# Reading the interface between a minibinder and a Clostridium acetyltransferase

A lysine rises from a strand of the target, a GCN5-related N-acetyltransferase from Clostridium, placing a positive charge in a site rich in aromatic and aliphatic side chains. A 73-residue minibinder meets this surface with its strands, loops and third helix.

Target sequence: MEDFEYRYINFDNALFKQVINLRYDILFKPYGKIQKYSHDQFDSYSYHLVGIVDDNIVSYSRLTPLSGDNTVGKISNVVVHPDYNNMGIGIDMLKIHIKTSLEKKIKKIYLHARIDTIEFYKKAGFFTESSVFISDKSGLTLQKMFLKVE

Starting binder: QVFPATPADRELRRRYPALYHNEDGELDLIYEDGSVRSVSKDSPEGRKALRQYQNNPELRRFNQRFREYLAQQ

Co-folded model of the target and the binder:
């Protein structure tokens, strides 16, 4: 694989337009209920992780600290371009976020997984503690999953 | 590099969860012990949490200071 790398970028980076397109096209467009957006309320204080090949964004995930004592963070918008599936990129991004969480003193990470992705997150060490729920926005059945950062 | 919480900030967080509007249209409530609940805005718990934020400028100021701290890291 040529010049592939993982990198944290700021949300005002020129490459972030590609993030906006990628997360919309994969995560939101198929469901038709959420309009494309440039930024949300979390983007300005989140850690934005991208996978890049020759200046092209091929993967993205976001880590957001959400407690004032820095003990809880959320991972969201985990997406890998379909042409790069099954190359371990998603797992790599989760491992990088876990390392960043340790460095930033985040002690617990949570996320909302689609049912068909639960086993993927288990491979990275995430676990469940509750029953599934239905998203008010998408209608999807989701599972809250956690990881203890050690 | 933790947020420099004052004793008053810690008392607020002891009494009130942090509140965030999540991507699924619900509220994430994050408690001092690290537990996380996701609740409907229309549920009794959700309505109570929203009213607490609407009626408590100290909670809103705390959230603003936290966001500013994170933006500088």
């Amino acid at each position: 694989m040529e010049d592939f790398e993982y990198r944290y970028i700021n949300f005002d980076n020129a490459l972030f337009k590609q993030v906006i397109n990628l997360r919309y096209d994969i995560l939101f467009k198929p469901y038709g209920k959420i309009q494309k957006y440039s930024h949300d309320q979390f983007d300005s204080y989140s850690y934005h992780l991208v996978g890049i090949v020759d200046d092209n964004i091929v993967s993205y995930s976001r880590l957001t600290p959400l407690s004032g004592d820095n003990t809880v963070g959320k991972i969201s918008n985990v997406v890998v371009h379909p042409d790069y599936n099954n190359m371990g990129i998603g797992i790599d991004m989760l491992k990088i976020h876990i390392k960043t969480s340790l460095e930033k003193k985040i002690k617990k990470i949570y996320l909302h997984a689609r049912i068909d992705t639960i086993e993927f997150y288990k491979k990275a060490g995430f676990f469940t503690e509750s029953s599934v729920f239905i998203s008010d926005k998408s209608g999807l059945t989701l599972q809250k999953m956690f990881l203890k950062v050690e | 590099q933790v947020f420099p919480a004052t004793p008053a900030d810690r008392e607020l967080r002891r009494r009130y969860p942090a509140l965030y509007h999540n991507e699924d249209g619900e509220l994430d409530l994050i408690y001092e012990d690290g537990s996380v609940r996701s609740v409907s805005k229309d549920s009794p718990e959700g309505r109570k949490a929203l009213r607490q934020y609407q009626n408590n400028p100290e909670l809103r100021r705390f959230n603003q200071r936290f966001r500013e701290y994170l933006a500088q890291q």

That lysine, target K74, forms salt bridges with binder E23 and D28. Every structure here is computed, and every shift in binding is a prediction rather than a measurement. Each variant makes substitutions in the working design, meaning the best-ranked binder up to that point.

## F3M/Y20D

Q: Binder F3, in a loop, rests on target G68. Y20, in the first strand, lies against target F42 and L66 and hydrogen-bonds to the latter's backbone. What do methionine and aspartate do in their places?

A: The variant ranks worse, and no reliable bound structure emerges. A carboxylate probably suits the nonpolar F42 and L66 poorly, although F3M may share the blame.

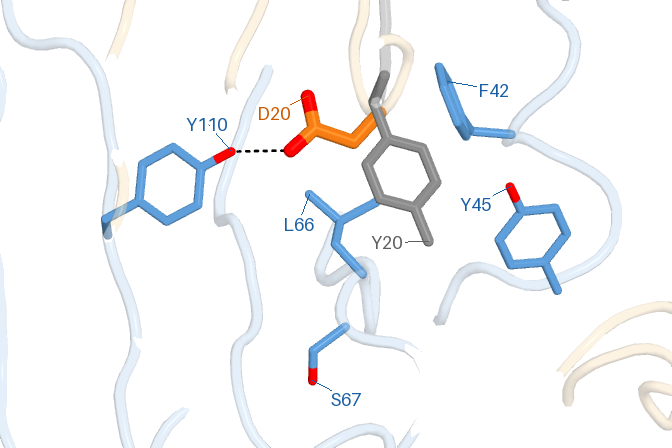
Y20D is shown near target F42, Y45 and L66, with the old side chain in gray, the new one in orange and target residues in blue. The close-ups each come from a single predicted structure, whose polar contacts are dashed; the text goes by what most predictions agree on, which may be fewer bonds.

## V36Q

Q: In the binder's third strand, V36 sits against target Y110 and F146. How does glutamine fare there?

A: It gives a poorer predicted binder whose position on the target is uncertain. The likely cost is that a longer, polar side chain must give up water to fit against these rings.

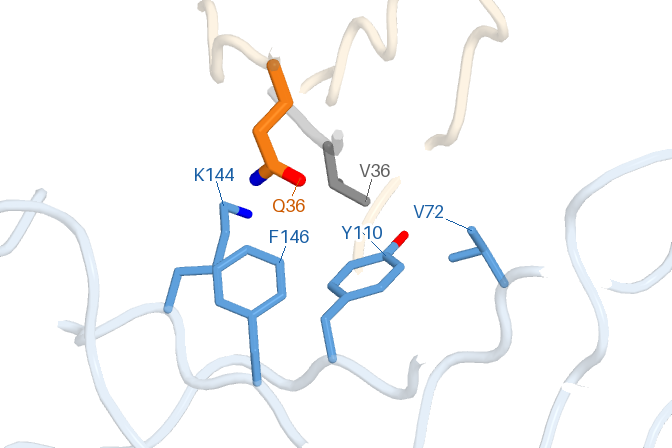
V36Q is overlaid on the earlier pose, beside target V72, Y110 and F146.

## E23L/D24A/D28Q

Q: Binder loop residue E23 pairs with target R62 and K74 and hydrogen-bonds to S76. Its neighbor D24 bonds to target H112 and S135 and, backbone to backbone, to D136 and K137. D28, in the second strand, engages target K74 and Y110. What if these acids all become neutral?

A: The design ranks worse and cannot be placed with confidence. Lost salt bridges and hydrogen bonds are a plausible cause, but the substitutions cannot be weighed separately.

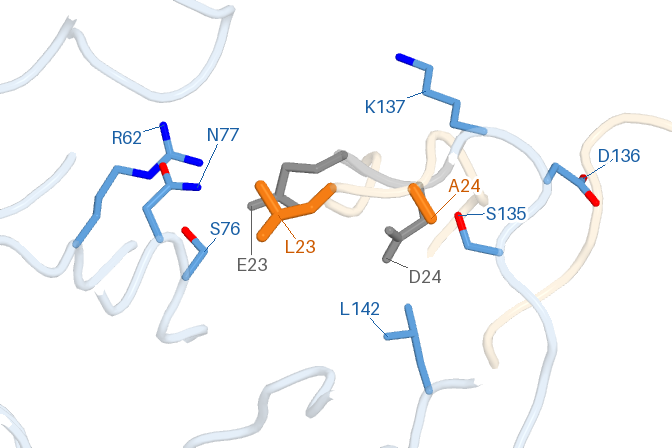
E23L and D24A are superimposed on the earlier pose, near target R62, S76 and S135.

## Y20P/I30R/F66V

Q: Target L66 is surrounded by binder Y20, I30 of the second strand and F66 of the third helix. I30 also meets target V72, while F66 covers target S67 and G68. What follows from proline, arginine and valine?

A: A poorer predicted binder results, with no dependable model of the complex. Proline may disturb the strand, arginine brings charge to a nonpolar patch, and valine has less reach. Any of these could contribute.

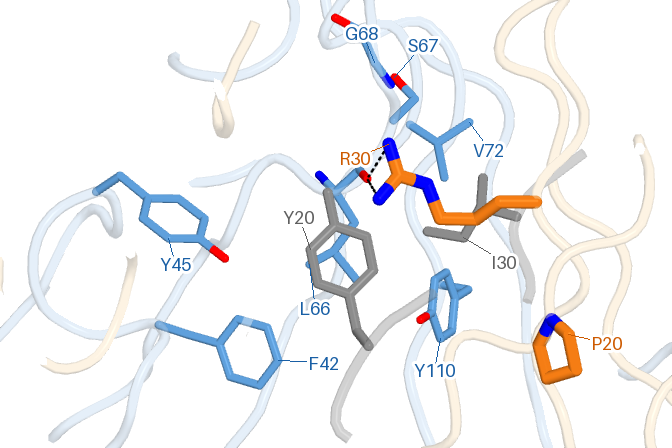
I30R and Y20P appear with target F42, L66 and V72.

## G25I/D28N/F66L

Q: Binder G25, in the second strand, grazes target D136 and K137. D28 pairs with target K74, and F66 lies on the target loop from L66 to G68. How do isoleucine, asparagine and leucine compare?

A: Together they rank worse, leaving the new contacts uncertain. Asparagine cannot keep the salt bridge, and isoleucine may crowd a position suited to glycine. The lost ring could matter too.

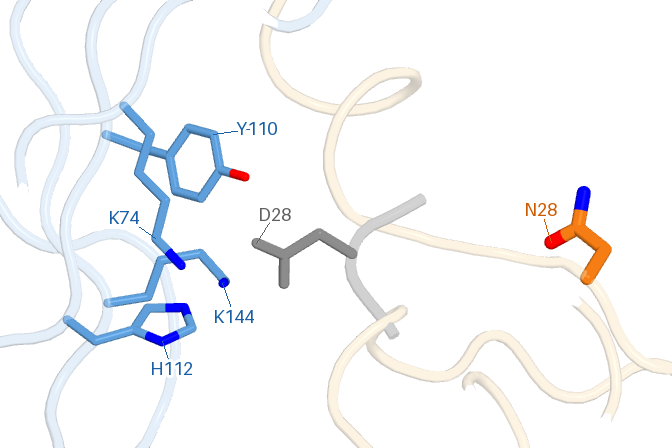
D28N is laid onto the earlier pose, with target K74, Y110 and H112.

## S38W/F66N

Q: Binder S38, in the third strand, hydrogen-bonds to target H112 and K144. What happens when it becomes tryptophan and F66, on the target's L66 loop, becomes asparagine?

A: This is a poorer predicted binder, without a convincing bound arrangement. Tryptophan removes the hydroxyl and may be too large for the space, though it is not tested alone.

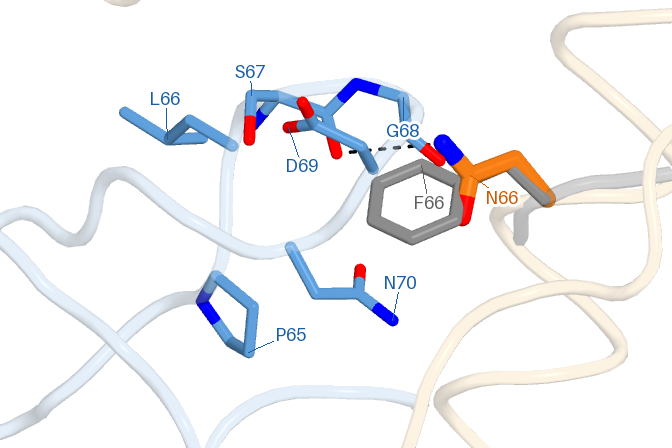
F66N is drawn beside the target loop from P65 to N70.

## Y20V/F66N

Q: Binder Y20 touches target F42 and L66, and binder F66 touches target L66 through G68. Where does the design land with valine and asparagine replacing these rings?

A: It ranks about the same, so the starting binder remains the working design. V20 still meets target F42 and L66, without the hydrogen bond, and N66 keeps only target G68. Backbone bonds from binder H21 to target Q41 and binder G34 to target K108 disappear. Nonpolar contact may be enough at position 20. The tolerance of F66N here also casts suspicion on S38W in the previous variant.

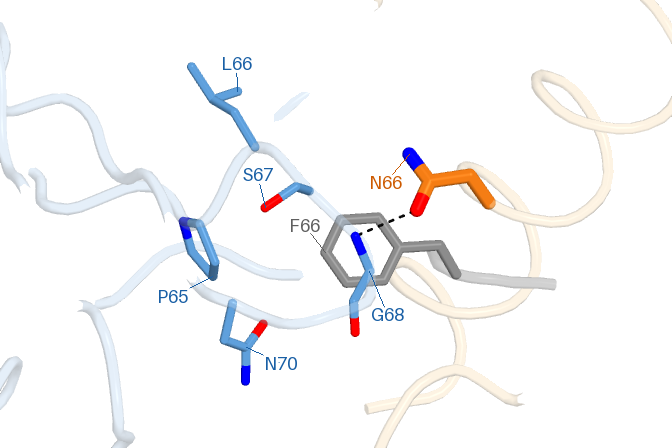
F66N is shown with target L66, S67 and G68.

## H21P/I30F/S38T

Q: The backbone of binder H21, in the first strand, bonds to target Q41. I30 contacts target L66 and V72, and S38 bonds to target H112 and K144. What comes of proline, phenylalanine and threonine?

A: The combination ranks worse and yields no trustworthy pose. Proline could strain the strand, or phenylalanine could overfill the space by target V72. The result does not judge any one substitution.

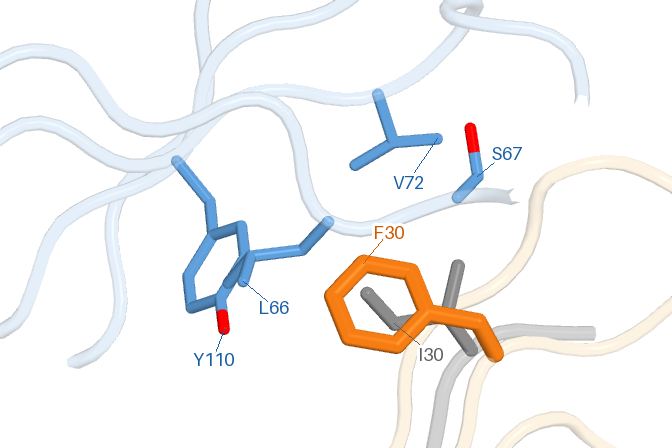
I30F appears near target L66, V72 and Y110.

## S38T

Q: Binder S38 offers its hydroxyl to target H112 and K144. What does threonine do on its own?

A: It ranks better, and S38T enters the working design. T38 preserves the hydrogen bonds and also presses against target H112 and F133, so its extra methyl group probably fills a small gap. The preceding loss therefore seems to stem from H21P, I30F or both.

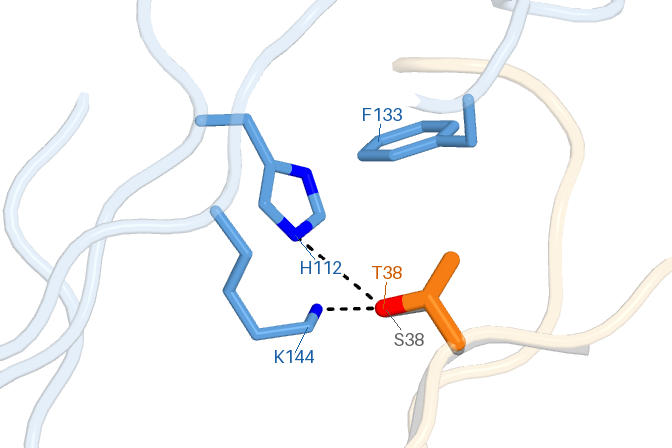
S38T is shown with target H112, F133 and K144.

## D24V/S35W

Q: Binder D24 hydrogen-bonds to target H112 and the stretch from S135 to K137, and now also touches L142. S35, in the third strand, only brushes target K108. How do valine and tryptophan fare?

A: They make a far poorer predicted binder, with no reliable placement. Valine cannot make aspartate's side-chain hydrogen bonds, and its branching may distort the loop. A penalty from tryptophan remains possible.

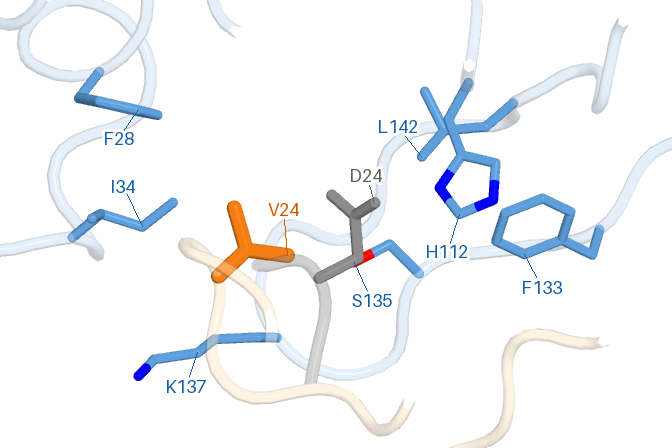
D24V is drawn among target H112, F133, S135 and L142.

## A18L/A71L

Q: Binder A18, in the first strand, scarcely reaches target S67. A71, in the third helix, is similarly marginal to target S44 and Y45. What does leucine do at both positions?

A: The variant ranks far better and becomes the working design. L18 now rests on target S67, and L71 on target S44 and Y45. Elsewhere, binder R13 gains a salt bridge to target D69, and binder E32 a backbone bond to target N70. The longer side chains probably close gaps at the rim, though neither can be credited alone.

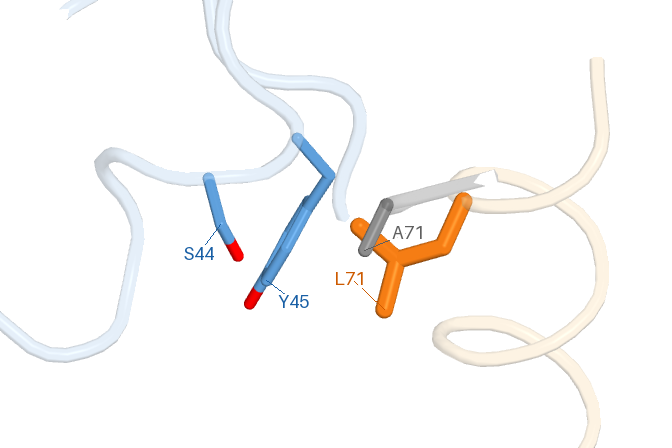
A71L appears beside target S44 and Y45.

## Q1D/F62N/L70Y

Q: At the binder's N terminus, Q1 skims target E103. In the third helix, F62 contacts target D69, and L70 contacts target Y45 and P65. What is the effect of aspartate, asparagine and tyrosine?

A: This set ranks far worse. Neither D1 nor N62 holds a steady contact. Y70 leaves target Y45 for S67, G68 and I106, keeping P65 and bonding to the S67 backbone. Binder F66 moves from target P65, L66 and S67 toward D69. Tyrosine may be displacing its neighbor, although losing binder F62 could also hurt.

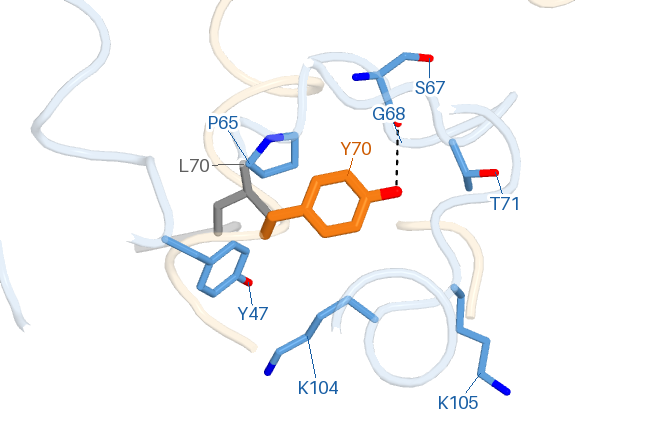
L70Y is shown with target P65, S67 and G68.

## F66L

Q: In the working design, binder F66 spans the target loop from P65 to G68. How does leucine compare when nothing else changes?

A: It is the poorer predicted binder. The leucine reaches only target G68, and the links from binder R13 and E32 to target D69 and N70 vanish. The binder's N terminus picks up contacts with target G68 through N70, apparently too little to offset the reduced coverage.

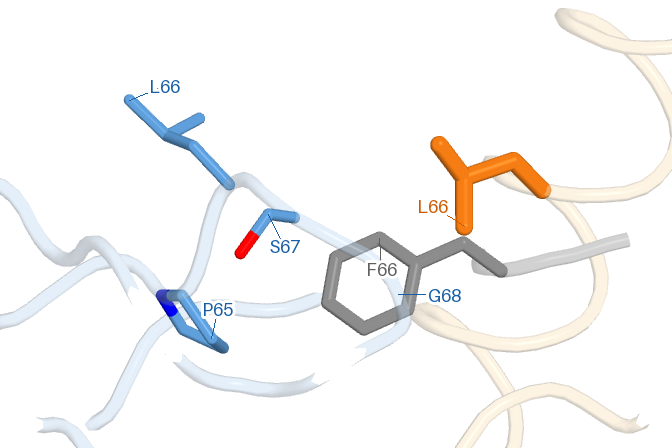
Binder F66L is drawn against target P65, L66, S67 and G68.

## F66H/L70K

Q: Binder F66 covers that same loop, while L70 lies on target Y45 and P65. What if the helix presents histidine and lysine instead?

A: The design ranks far worse. H66 touches target S67 and G68 and bonds to their backbone, while K70 keeps target Y45 and bonds to target N70. Neither reaches target P65, and binder R13 and E32 again lose their partners. The new hydrogen bonds probably fail to repay the lost nonpolar contact and the cost of stripping water from polar groups.

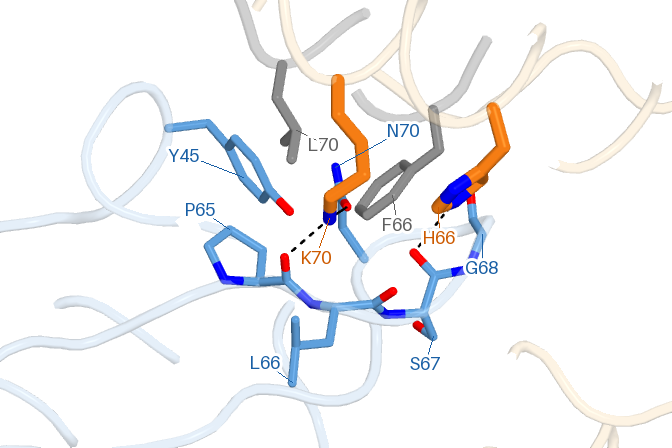
F66H and L70K appear with target Y45, P65, S67, G68 and N70.

## N22K/D33I/S40N

Q: Binder N22, in the first strand, makes only glancing contact with target K74 and H112. Loop residues D33 and S40 lightly touch target N70 and D136, respectively. What do lysine, isoleucine and asparagine bring?

A: A far poorer predicted binder, for which no pose is secure. Such faint starting contacts do not explain the loss. Lysine might repel target K74, or the loop substitutions might upset the binder's own shape.

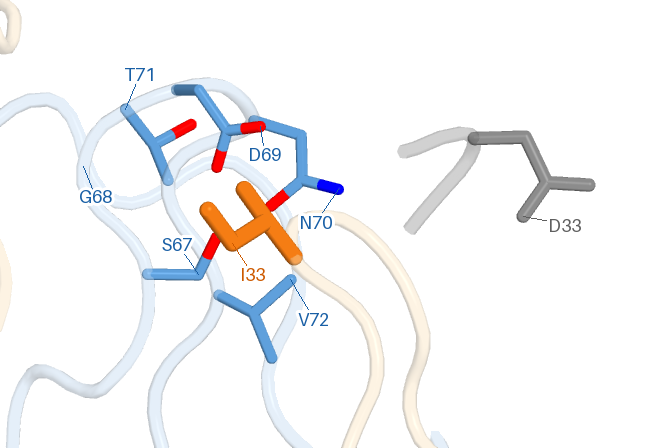
D33I is overlaid on the earlier pose, near target D69, N70 and T71.

## E26H/F66I/L71A

Q: Binder E26, in the second strand, lies on target F133, close to the like charge of D136. F66 covers target P65 through G68, and L71 meets target S44 and Y45. How do histidine, isoleucine and a return to alanine fare?

A: The variant ranks better, and all three substitutions pass into the working design. H26 keeps target F133 and adds a hydrogen bond to the I134 backbone. I66 and A71 hardly touch the target. Binder R13 and E32 lose their links, while binder V2 gains contact with target D69 and F3 a backbone bond to target G68.

Trading charge repulsion for a hydrogen bond at position 26 is an attractive explanation, but no variant isolates it, and binder E23 now sits near another acid, target D40.

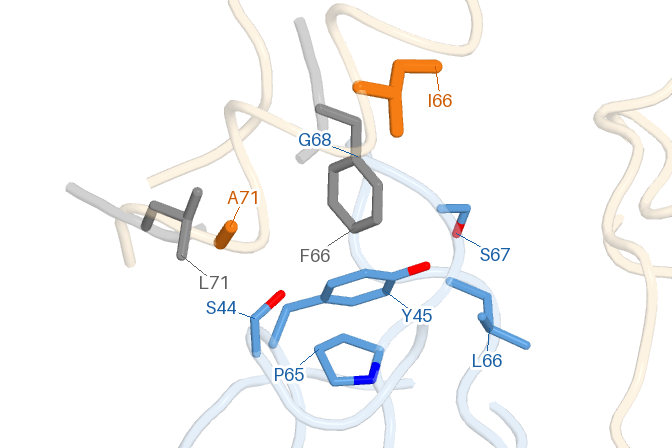
F66I and L71A are shown with target S44, Y45 and P65 through G68.

## H21P/T38S

Q: Binder H21 makes its backbone bond to target Q41, and T38 engages target H112, F133 and K144. What happens with proline and serine?

A: The pair ranks far worse. P21 only grazes target Q41 and F42. S38 keeps the hydrogen bonds but loses the snug fit against target H112 and F133, consistent with the methyl group's proposed role. Binder E23 also lets go of target F42, R62 and S76, suggesting that proline shifts the nearby loop.

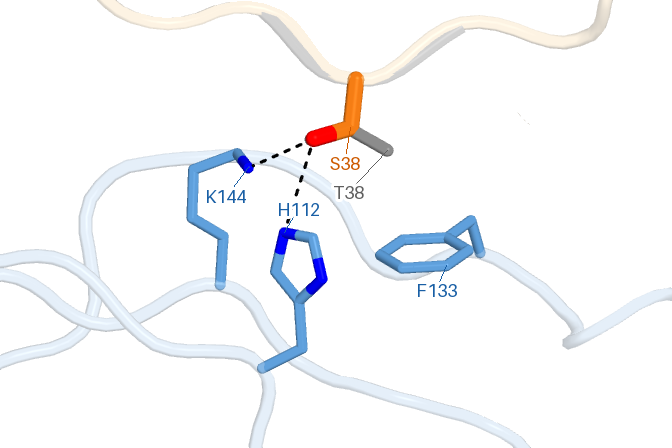
T38S appears beside target H112, F133 and K144.

## D24P

Q: Binder D24 nestles against target F133, S135 and L142, hydrogen-bonding to S135 and to the D136 backbone. What does proline do in this loop?

A: It gives a far poorer predicted binder. P24 touches only target D136. Binder E23 leaves target F42 and R62 for F133 and S135, and binder N22 gains a backbone bond to target K137. Lacking both a carboxylate and a backbone NH, proline seems to force the loop into a less favorable arrangement.

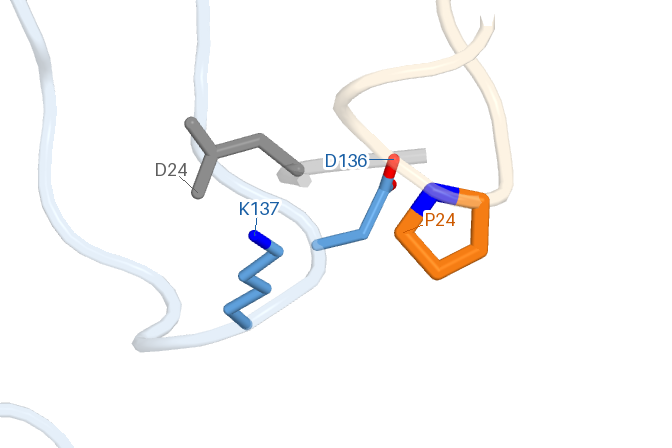
D24P is shown near target D136 and K137, with the old binder laid onto the new pose.

## H21P

Q: Binder H21 bonds to target Q41 through its backbone. How does proline fare as the sole substitution?

A: It ranks worse, leaving the working design unchanged. The bond to Q41 survives, but binder E23 loses target F42 and S76, and binder V36 loses target V72. The harm thus looks indirect, passed along a constrained backbone. The drop is smaller than with H21P/T38S, which again supports threonine at position 38.

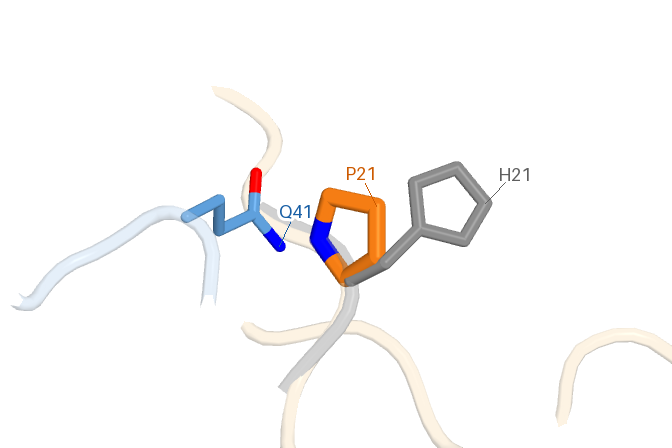
H21P is drawn with target Q41.

## What this target wants from a binder

The best design overall is the working design left by E26H/F66I/L71A. It differs from the start by A18L/E26H/S38T/F66I and is a far better predicted binder, with a confidently modelled interface.

Final binder: QVFPATPADRELRRRYPLLYHNEDGHLDLIYEDGSVRTVSKDSPEGRKALRQYQNNPELRRFNQRIREYLAQQ

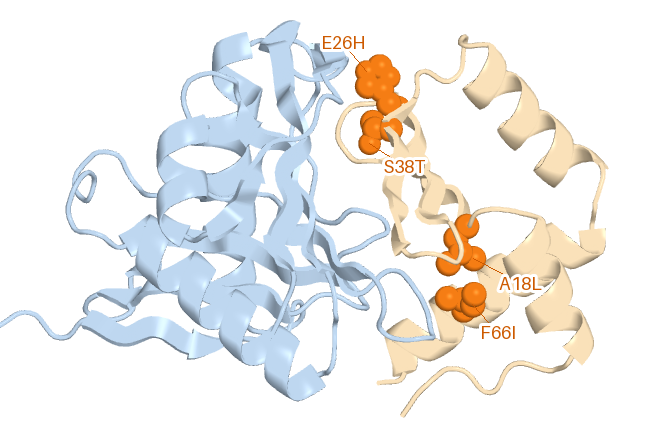
The final complex shows the target in pale blue and the binder in pale orange, with side chains that differ from the start as orange spheres.

The predictions favor a polar center: binder E23 and D28 facing target K74, E23 also reaching R62, and D24 holding the target loop at S135 and D136. Beside them, position 38 does best with threonine, which combines a hydroxyl for target H112 and K144 with a methyl for F133. Histidine at 26 and leucine at 18 are also favored, though each is supported only in combination.

Around that center, the predictions favor nonpolar side chains: binder positions 20 and 30 against target L66, valine at 36 against target Y110 and F146, and leucine at 70 against target Y45 and P65. Binder position 66 depends on context, since leucine alone ranks worse than phenylalanine, yet isoleucine appears in the best design.

They disfavor proline at binder positions 21 and 24 and glutamine at 36. With less certainty, because the substitutions come in groups, they also argue against neutralizing the central acids, putting bulk at 38, or placing charges at 20, 30 and 70.